The target is a DNA-binding protein from Gammaproteobacteria.

Target sequence: MDHLQAHQYFLNKPEATVSQPFGEGVDVYKVKGKMFATLALGKDMGGENSNIWRINLKCDPDEAQALRDIFSSVLPGYHMNKRLWNTVLLDGSIPQGEIERMIDNSYLLVVKKMPKKAQTSLLYQLH

Starting minibinder sequence: SEGEIIERLKPYAISPDLQEDPELKEEAIAAIKSFSPASQRRLRRILKKVEEDEGARILLRALQ

Here is the predicted structure of the unmutated complex.
């Protein structure tokens, strides 16, 4: 999955929006005002990662650690809470289906914290 | 430095984390209250850009 595919996958989520709240360089994706993902070029991470796109995804803390143990390109959240967020490098090393599952899980984690009425509406649209 | 802490706090202003994690919220509030007046003014200006977000509102209230 490249950064254009990730961008489109985020926006295909029900009621997803994108903005740049702190200016250039970081796209922030929200559902009903709640952030579920970011997308940025990794220039500020330095080294080999400086030209690699990254996404930040919310993740259950135990699953987040398991994913970091499995995939070298899954890192503790960059400029995010490292217990609640993972960074996924879009370097071609992770199967597209795995990235899609991580995006789906991030979206669902955010939706599940909403009032039941909002959850029901969004989950219905997701199908 | 306080500038570095401000940059690390910006994602919390726009994420759901401060609402969902009271311990994280208390830590963030304590950190920003310890800032110099100049750093608090800088942070307030940054947070005003995203004041519709609940994370930003939480931090702005702490800076009043």
């Amino acid at each position: 999955m490249d950064h254009l595919q990730a961008h489109q996958y985020f926006l295909n989520k029900p009621e997803a929006t994108v903005s740049q709240p702190f200016g250039e360089g970081v796209d922030v994706y929200k559902v009903k005002g709640k952030m579920f993902a970011t997308l940025a070029l990794g220039k500020d991470m330095g080294g080999e990662n400086s030209n690699i796109w990254r996404i930040n995804l919310k993740c259950d803390p135990d699953e987040a650690q398991a994913l970091r143990d499995i995939f070298s390109s899954v890192l503790p959240g960059y400029h995010m809470n490292k217990r609640l967020w993972n960074t996924v490098l879009l370097d071609g090393s992770i199967p597209q289906g795995e990235i899609e599952r991580m995006i789906d899980n991030s979206y669902l984690l955010v939706v599940k914290k909403m009032p039941k009425k909002a959850q029901t509406s969004l989950l219905y649209q997701l199908h | 430095s306080e500038g570095e802490i401000i940059e690390r706090l910006k994602p919390y202003a726009i994420s759901p984390d401060l609402q969902e994690d009271p311990e994280l919220k208390e830590e963030a509030i304590a950190a920003i209250k310890s800032f110099s007046p100049a750093s608090q003014r800088r942070l307030r200006r940054i947070l005003k850009k995203v004041e519709e977000d609940e994370g930003a509102r939480i931090l702005l209230r702490a800076l009043q």

Every structure and binding effect described here is a computational prediction, not a measurement.

## Position 46

Is predicted binding preserved, improved or reduced when the binder's isoleucine 46 changes to serine? Reduced. Serine puts a small polar group in place of a hydrophobic one in helix 4. Neither design can be placed reliably on the target, so contacts cannot explain the result. The starting design remains the parent sequence, from which the next variant is made.

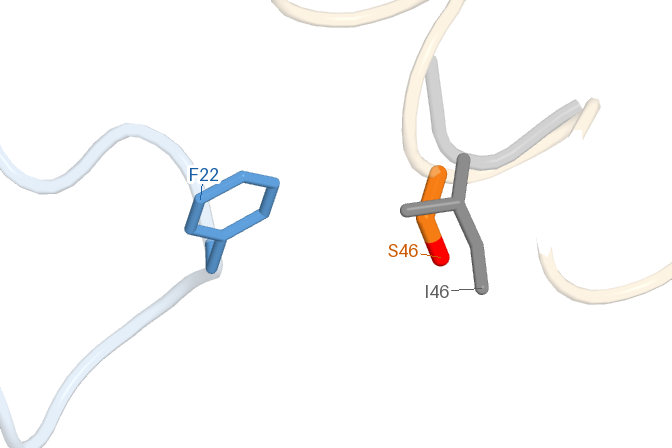
Isoleucine 46 to serine near target Phe22, with the old side chain gray, the new one orange and the target blue. Here and below, any dashes link polar atoms that lie close in one sampled model; the text follows the consensus of the predictions, so the two can differ.

## Position 15

Does serine 15 to tyrosine make this binder stickier? No, it is predicted to be less sticky. The replacement adds a large ring to a binder loop, but the docking is uncertain before and after, and the cause stays open.

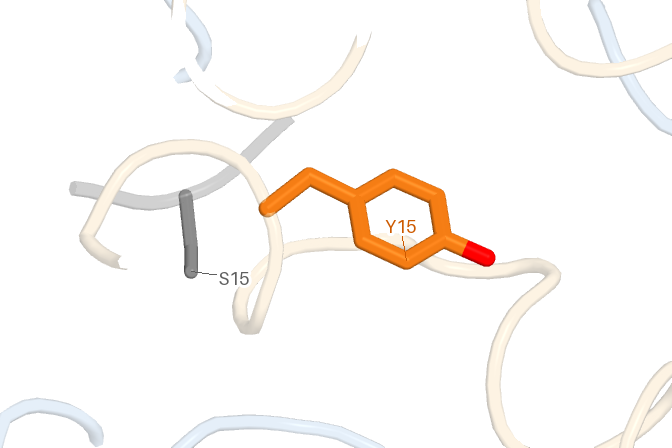
Serine 15 to tyrosine, with the old binder laid onto the new pose and no target residue near enough to draw.

## Position 11

How would you characterise the effect of proline 11 to methionine? Highly favourable: predicted binding improves greatly. The binder now has a credible position on the target, with its Met11, in helix 1, resting against target Met35 and Met80. A flexible, nonpolar side chain suits that sulfur-containing patch, and removing proline may also steady the helix. This variant becomes the parent sequence.

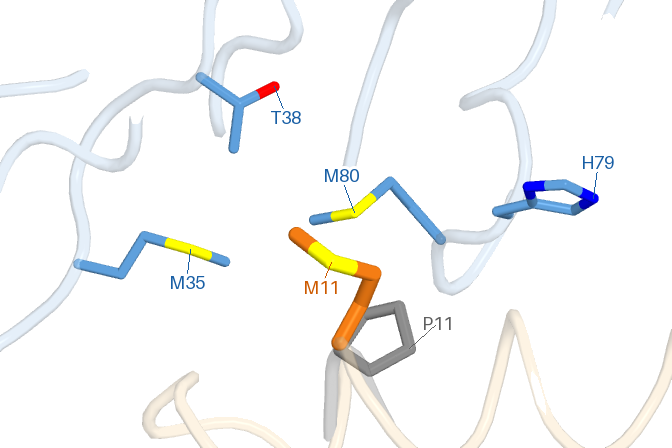
Proline 11 to methionine among target Met35, Thr38, His79 and Met80.

## Position 17

Gain, loss or no change from aspartate 17 to glutamate? A predicted loss. In binder helix 2, Asp17 forms a salt bridge with target Lys58, and both lies against and hydrogen-bonds to target Trp85. Glutamate keeps only the hydrogen bond. Binder Asp21 also loses target Arg83, and binder Leu24 leaves target Asn81. Since the charge is unchanged, the extra length is the likely trouble.

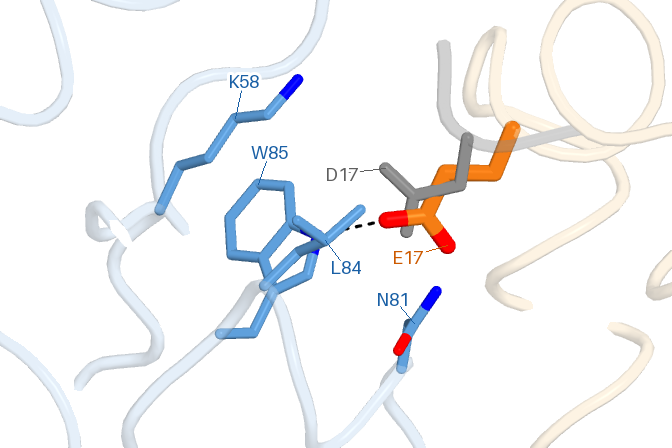
Aspartate 17 to glutamate beside target Lys58, Asn81, Leu84 and Trp85.

## Position 10

Is binding preserved, improved or reduced following lysine 10 to tyrosine? Sharply reduced, in the prediction. Lys10, in binder helix 1, leans on target Phe22, presumably through its long carbon chain. A ring might seem a natural partner for phenylalanine, yet this variant has no dependable docking, so there are no new contacts to interpret.

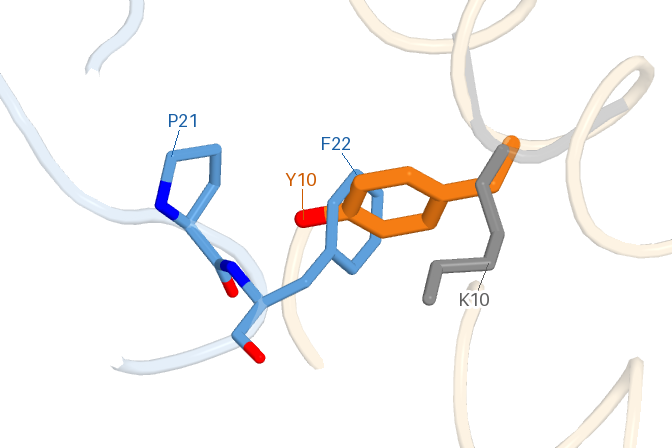
Lysine 10 to tyrosine near target Pro21 and Phe22, with the variant laid onto the earlier design's pose.

## Position 17 again

Does aspartate 17 to isoleucine make the binder stickier? No, far less sticky, as modelled. Isoleucine meets target Met80 and Asn81 instead of Lys58 and Trp85, and its side chain can form neither a salt bridge nor a hydrogen bond. Contacts along binder helix 1 also shift, with Met11 trading target Met35 for His79. The new hydrophobic contact seems a poor substitute for what aspartate provides.

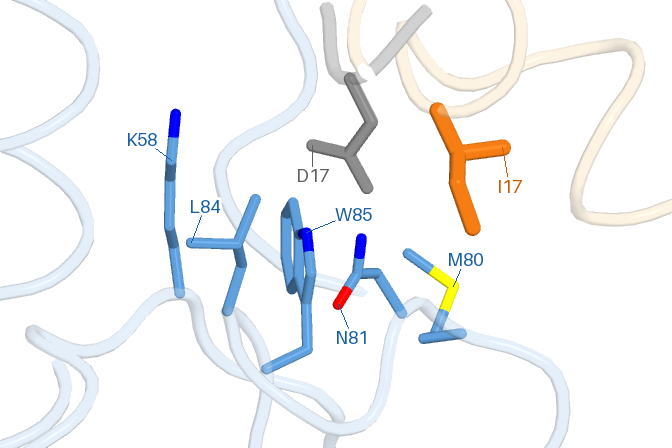
Aspartate 17 to isoleucine with target Lys58, Met80, Asn81, Leu84 and Trp85.

## Position 21

What is the effect of aspartate 21 to glutamate? Favourable: computed binding improves. This binder loop residue keeps its salt bridge with target Arg83 and now also touches target Leu84. The added methylene group probably supplies reach and nonpolar surface while preserving the charge pair. The replacement that hurts at position 17 thus helps here, and Glu21 joins Met11 in the parent sequence.

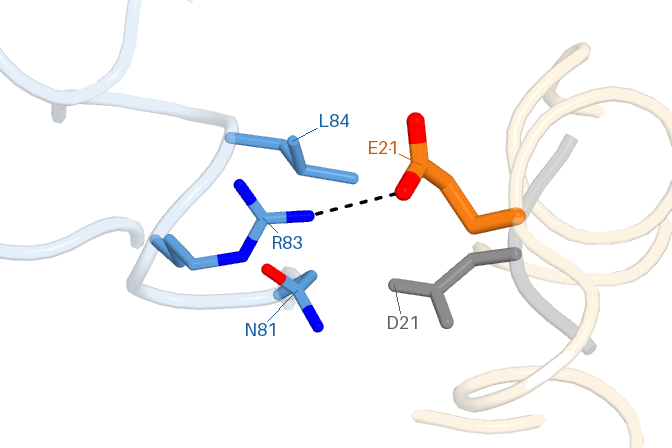
Aspartate 21 to glutamate beside target Asn81, Arg83 and Leu84.

## Positions 10 and 11

Gain, loss or no change from lysine 10 to phenylalanine together with methionine 11 to valine? A large predicted loss. Binder Phe10 still meets target Phe22, while the shorter Val11 keeps target Met80 but exchanges Met35 for Phe22. Binder Ile46 and Val50 come away from that ring, and binder Glu7 leaves target His79. The packing around Phe22 seems to rearrange, though neither replacement can be blamed alone.

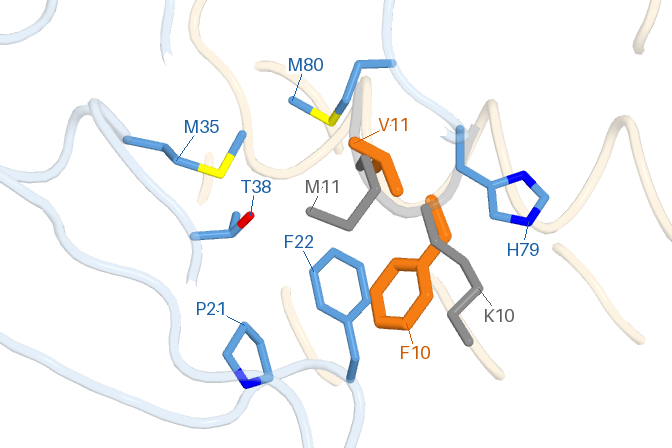
Lysine 10 to phenylalanine and methionine 11 to valine, with target residues including Phe22, Met35, His79 and Met80.

## Position 14

Is modelled binding preserved, improved or reduced after isoleucine 14 to alanine? Reduced. From binder helix 1, Ile14 nestles against target Phe22, Val28 and Met35. Alanine reaches only Phe22, probably leaving this hydrophobic patch underfilled. A new contact between binder Tyr12 and target Met80 does not make up the difference.

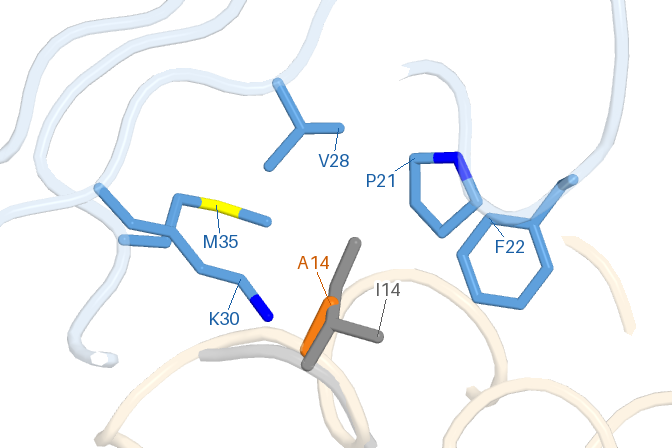
Isoleucine 14 to alanine among target Pro21, Phe22, Val28, Lys30 and Met35.

## Position 15 again

Does serine 15 to tyrosine make the present parent sequence stickier? No, it is expected to be much less sticky. Serine only grazes target Met35 and Trp85, whereas tyrosine presses against Met80, Asn81 and Trp85 and hydrogen-bonds to the last. Binder Pro16 gains contacts too. However, binder Glu7, Tyr12 and Asp17 lose their links to target His79, Asn81 and Lys58, respectively. The ring may win its place by disturbing the surrounding interface.

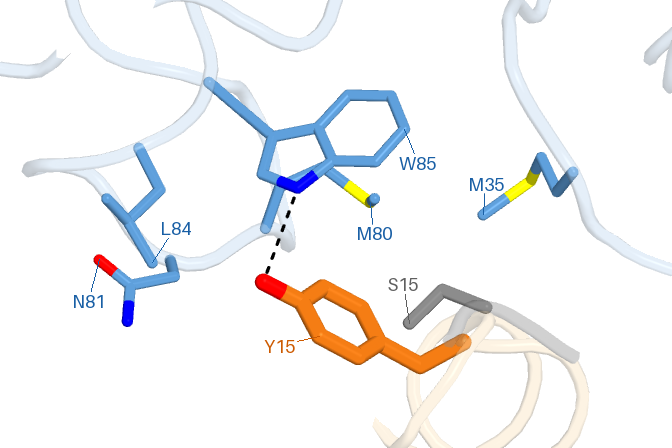
Serine 15 to tyrosine with target Met35, Met80, Asn81, Leu84 and Trp85.

## Position 20

How would you describe the effect of glutamate 20 to leucine? Very unfavourable: predicted binding suffers badly. Glu20, in binder helix 2, pairs its charge with target Lys58 and lies along target Lys113. Leucine finds no lasting partner, which fits a site that prefers an acid near those lysines. Binder Asp17 also stops packing against target Trp85, and binder Gln19 loses its hydrogen bond to target Lys34.

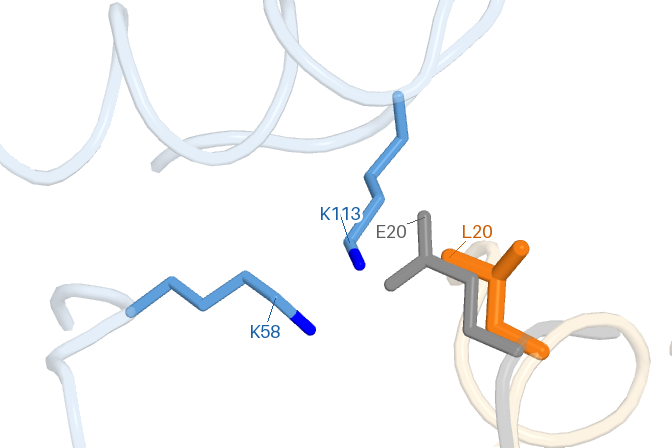
Glutamate 20 to leucine near target Lys58 and Lys113.

## Position 14 again

Gain, loss or no change from isoleucine 14 to tyrosine? A large loss in computed binding. Tyrosine retains target Val28 and Met35, adds Pro21 and Lys30, and makes a backbone hydrogen bond with Met35, but it gives up Phe22. Taken with the alanine variant, this suggests that the patch wants a medium-sized hydrophobic group that touches Phe22, Val28 and Met35 together.

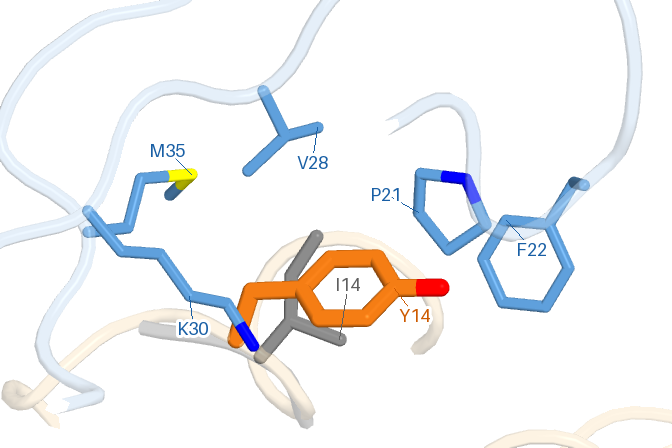
Isoleucine 14 to tyrosine among target Pro21, Phe22, Val28, Lys30 and Met35.

## Positions 11 and 14

Is binding preserved, improved or reduced following methionine 11 to tyrosine with isoleucine 14 to valine? Reduced, by prediction. Binder Tyr11 spreads over target Val26, Thr38, His79 and Met80, while binder Val14, like alanine, keeps only target Phe22. Neither position now reaches target Met35. That is a plausible cause, but the shares of the two replacements cannot be separated.

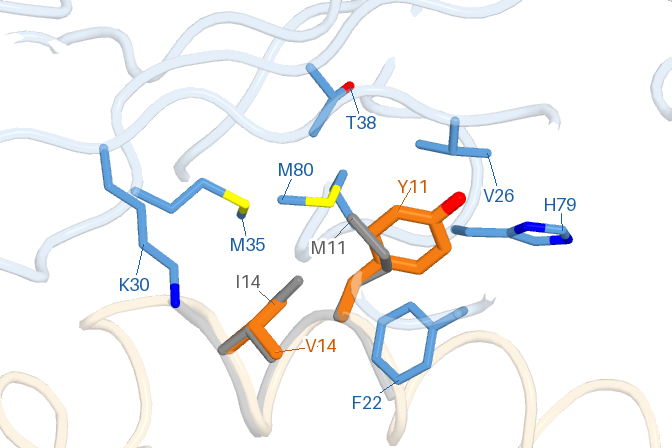
Methionine 11 to tyrosine and isoleucine 14 to valine, with target residues including Phe22, Val26, Met35 and Met80.

## Positions 11 and 20

Does methionine 11 to leucine, combined with glutamate 20 to glycine, make the binder stickier? No, the modelled variant is far less sticky. Binder Leu11 touches target His79 and Met80 but misses Met35. Glycine has no side chain to offer target Lys58 or Lys113, and binder Gln19 again lets go of target Lys34. The earlier result at position 20 makes the missing acid a suspect, although either replacement could contribute.

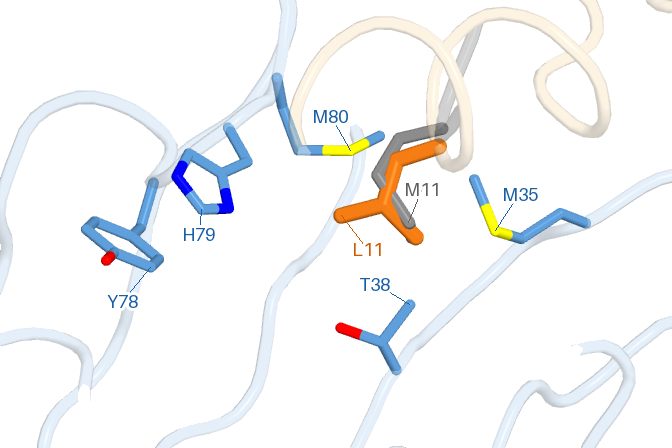
Methionine 11 to leucine among target Met35, Thr38, Tyr78, His79 and Met80.

## Position 50

What effect does valine 50 to tryptophan have? A strongly unfavourable one: predicted binding falls steeply. From binder helix 4, both side chains contact target Pro21 and Phe22. With tryptophan present, binder Ile46 loses Phe22 and binder Met11 picks it up. Crowding is possible, but these modest changes do not readily explain so large a fall.

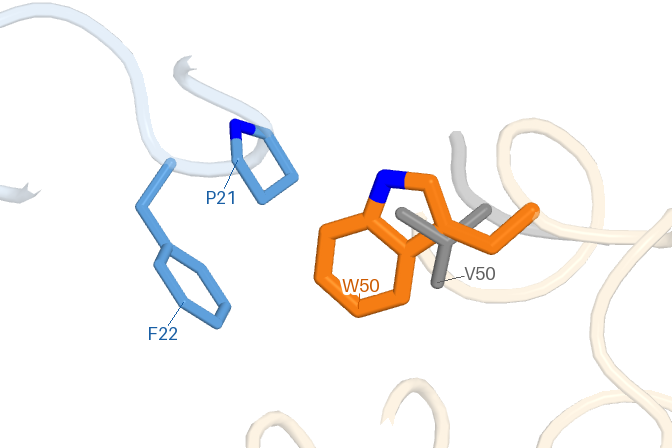
Valine 50 to tryptophan beside target Pro21 and Phe22.

## Positions 16 and 24

Gain, loss or no change from proline 16 to aspartate along with leucine 24 to proline? A predicted gain. In binder helix 2, Pro16 rests on target Met35, whereas Asp16 lies against target Lys34 and forms a salt bridge with it. In helix 3, binder Leu24 sits against target Asn81, whereas proline merely brushes Asn81 and Leu84.

Binder Tyr12 gains a hydrogen bond to target Asn81, while binder Asp17 loses its salt bridge to target Lys58 and binder Gln19 its hydrogen bond to target Lys34. The new charge pair is an appealing explanation, but neither replacement is tested alone. Both are carried forward.

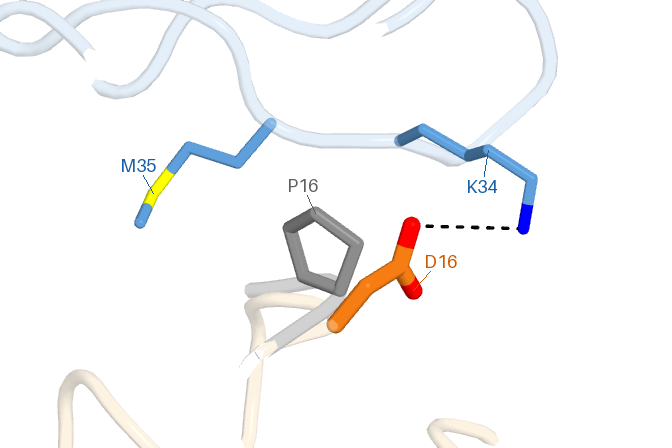
Proline 16 to aspartate beside target Lys34 and Met35.

## The resulting design

That last variant is the best overall, with a confidently modelled interface and far better predicted binding than the start. It carries proline 11 to methionine, proline 16 to aspartate, aspartate 21 to glutamate and leucine 24 to proline.

Final sequence: SEGEIIERLKMYAISDDLQEEPEPKEEAIAAIKSFSPASQRRLRRILKKVEEDEGARILLRALQ

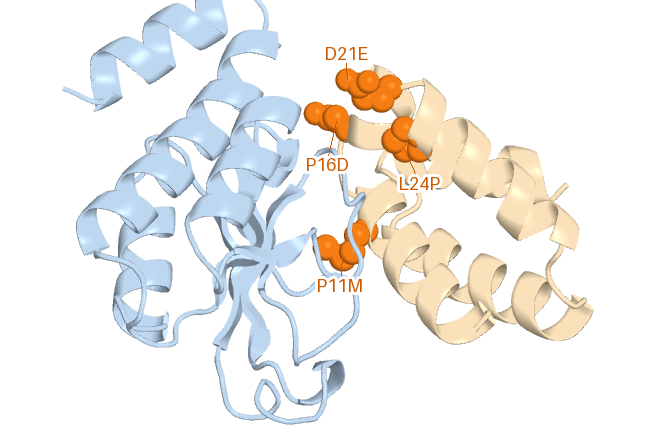
The whole final complex, with the target pale blue, the binder pale orange and side chains that differ from the start as orange spheres.

So what does this target want from a binder? The predictions favour a closely fitted hydrophobic centre: flexible methionine at binder position 11 against target Met35 and Met80, and isoleucine at 14 against target Phe22, Val28 and Met35. Binder Lys10, Ile46 and Val50 complete the packing around Phe22.

Beside that centre, they favour acids facing the target's basic residues, with binder Asp16 at Lys34, Glu20 at Lys58 and Glu21 at Arg83. Binder Asp53 also pairs with target Lys30, though no variant tests it. Position 17 does best with the short aspartate, perhaps for its fit against target Trp85, since its salt bridge is absent from the best design.

The predictions argue against aromatic replacements at binder positions 10, 14, 15 and 50, against shrinking Ile14, and against removing the acid at 17 or 20. A side chain that makes new contacts can still lower predicted binding, so always ask what it and its neighbours give up in exchange.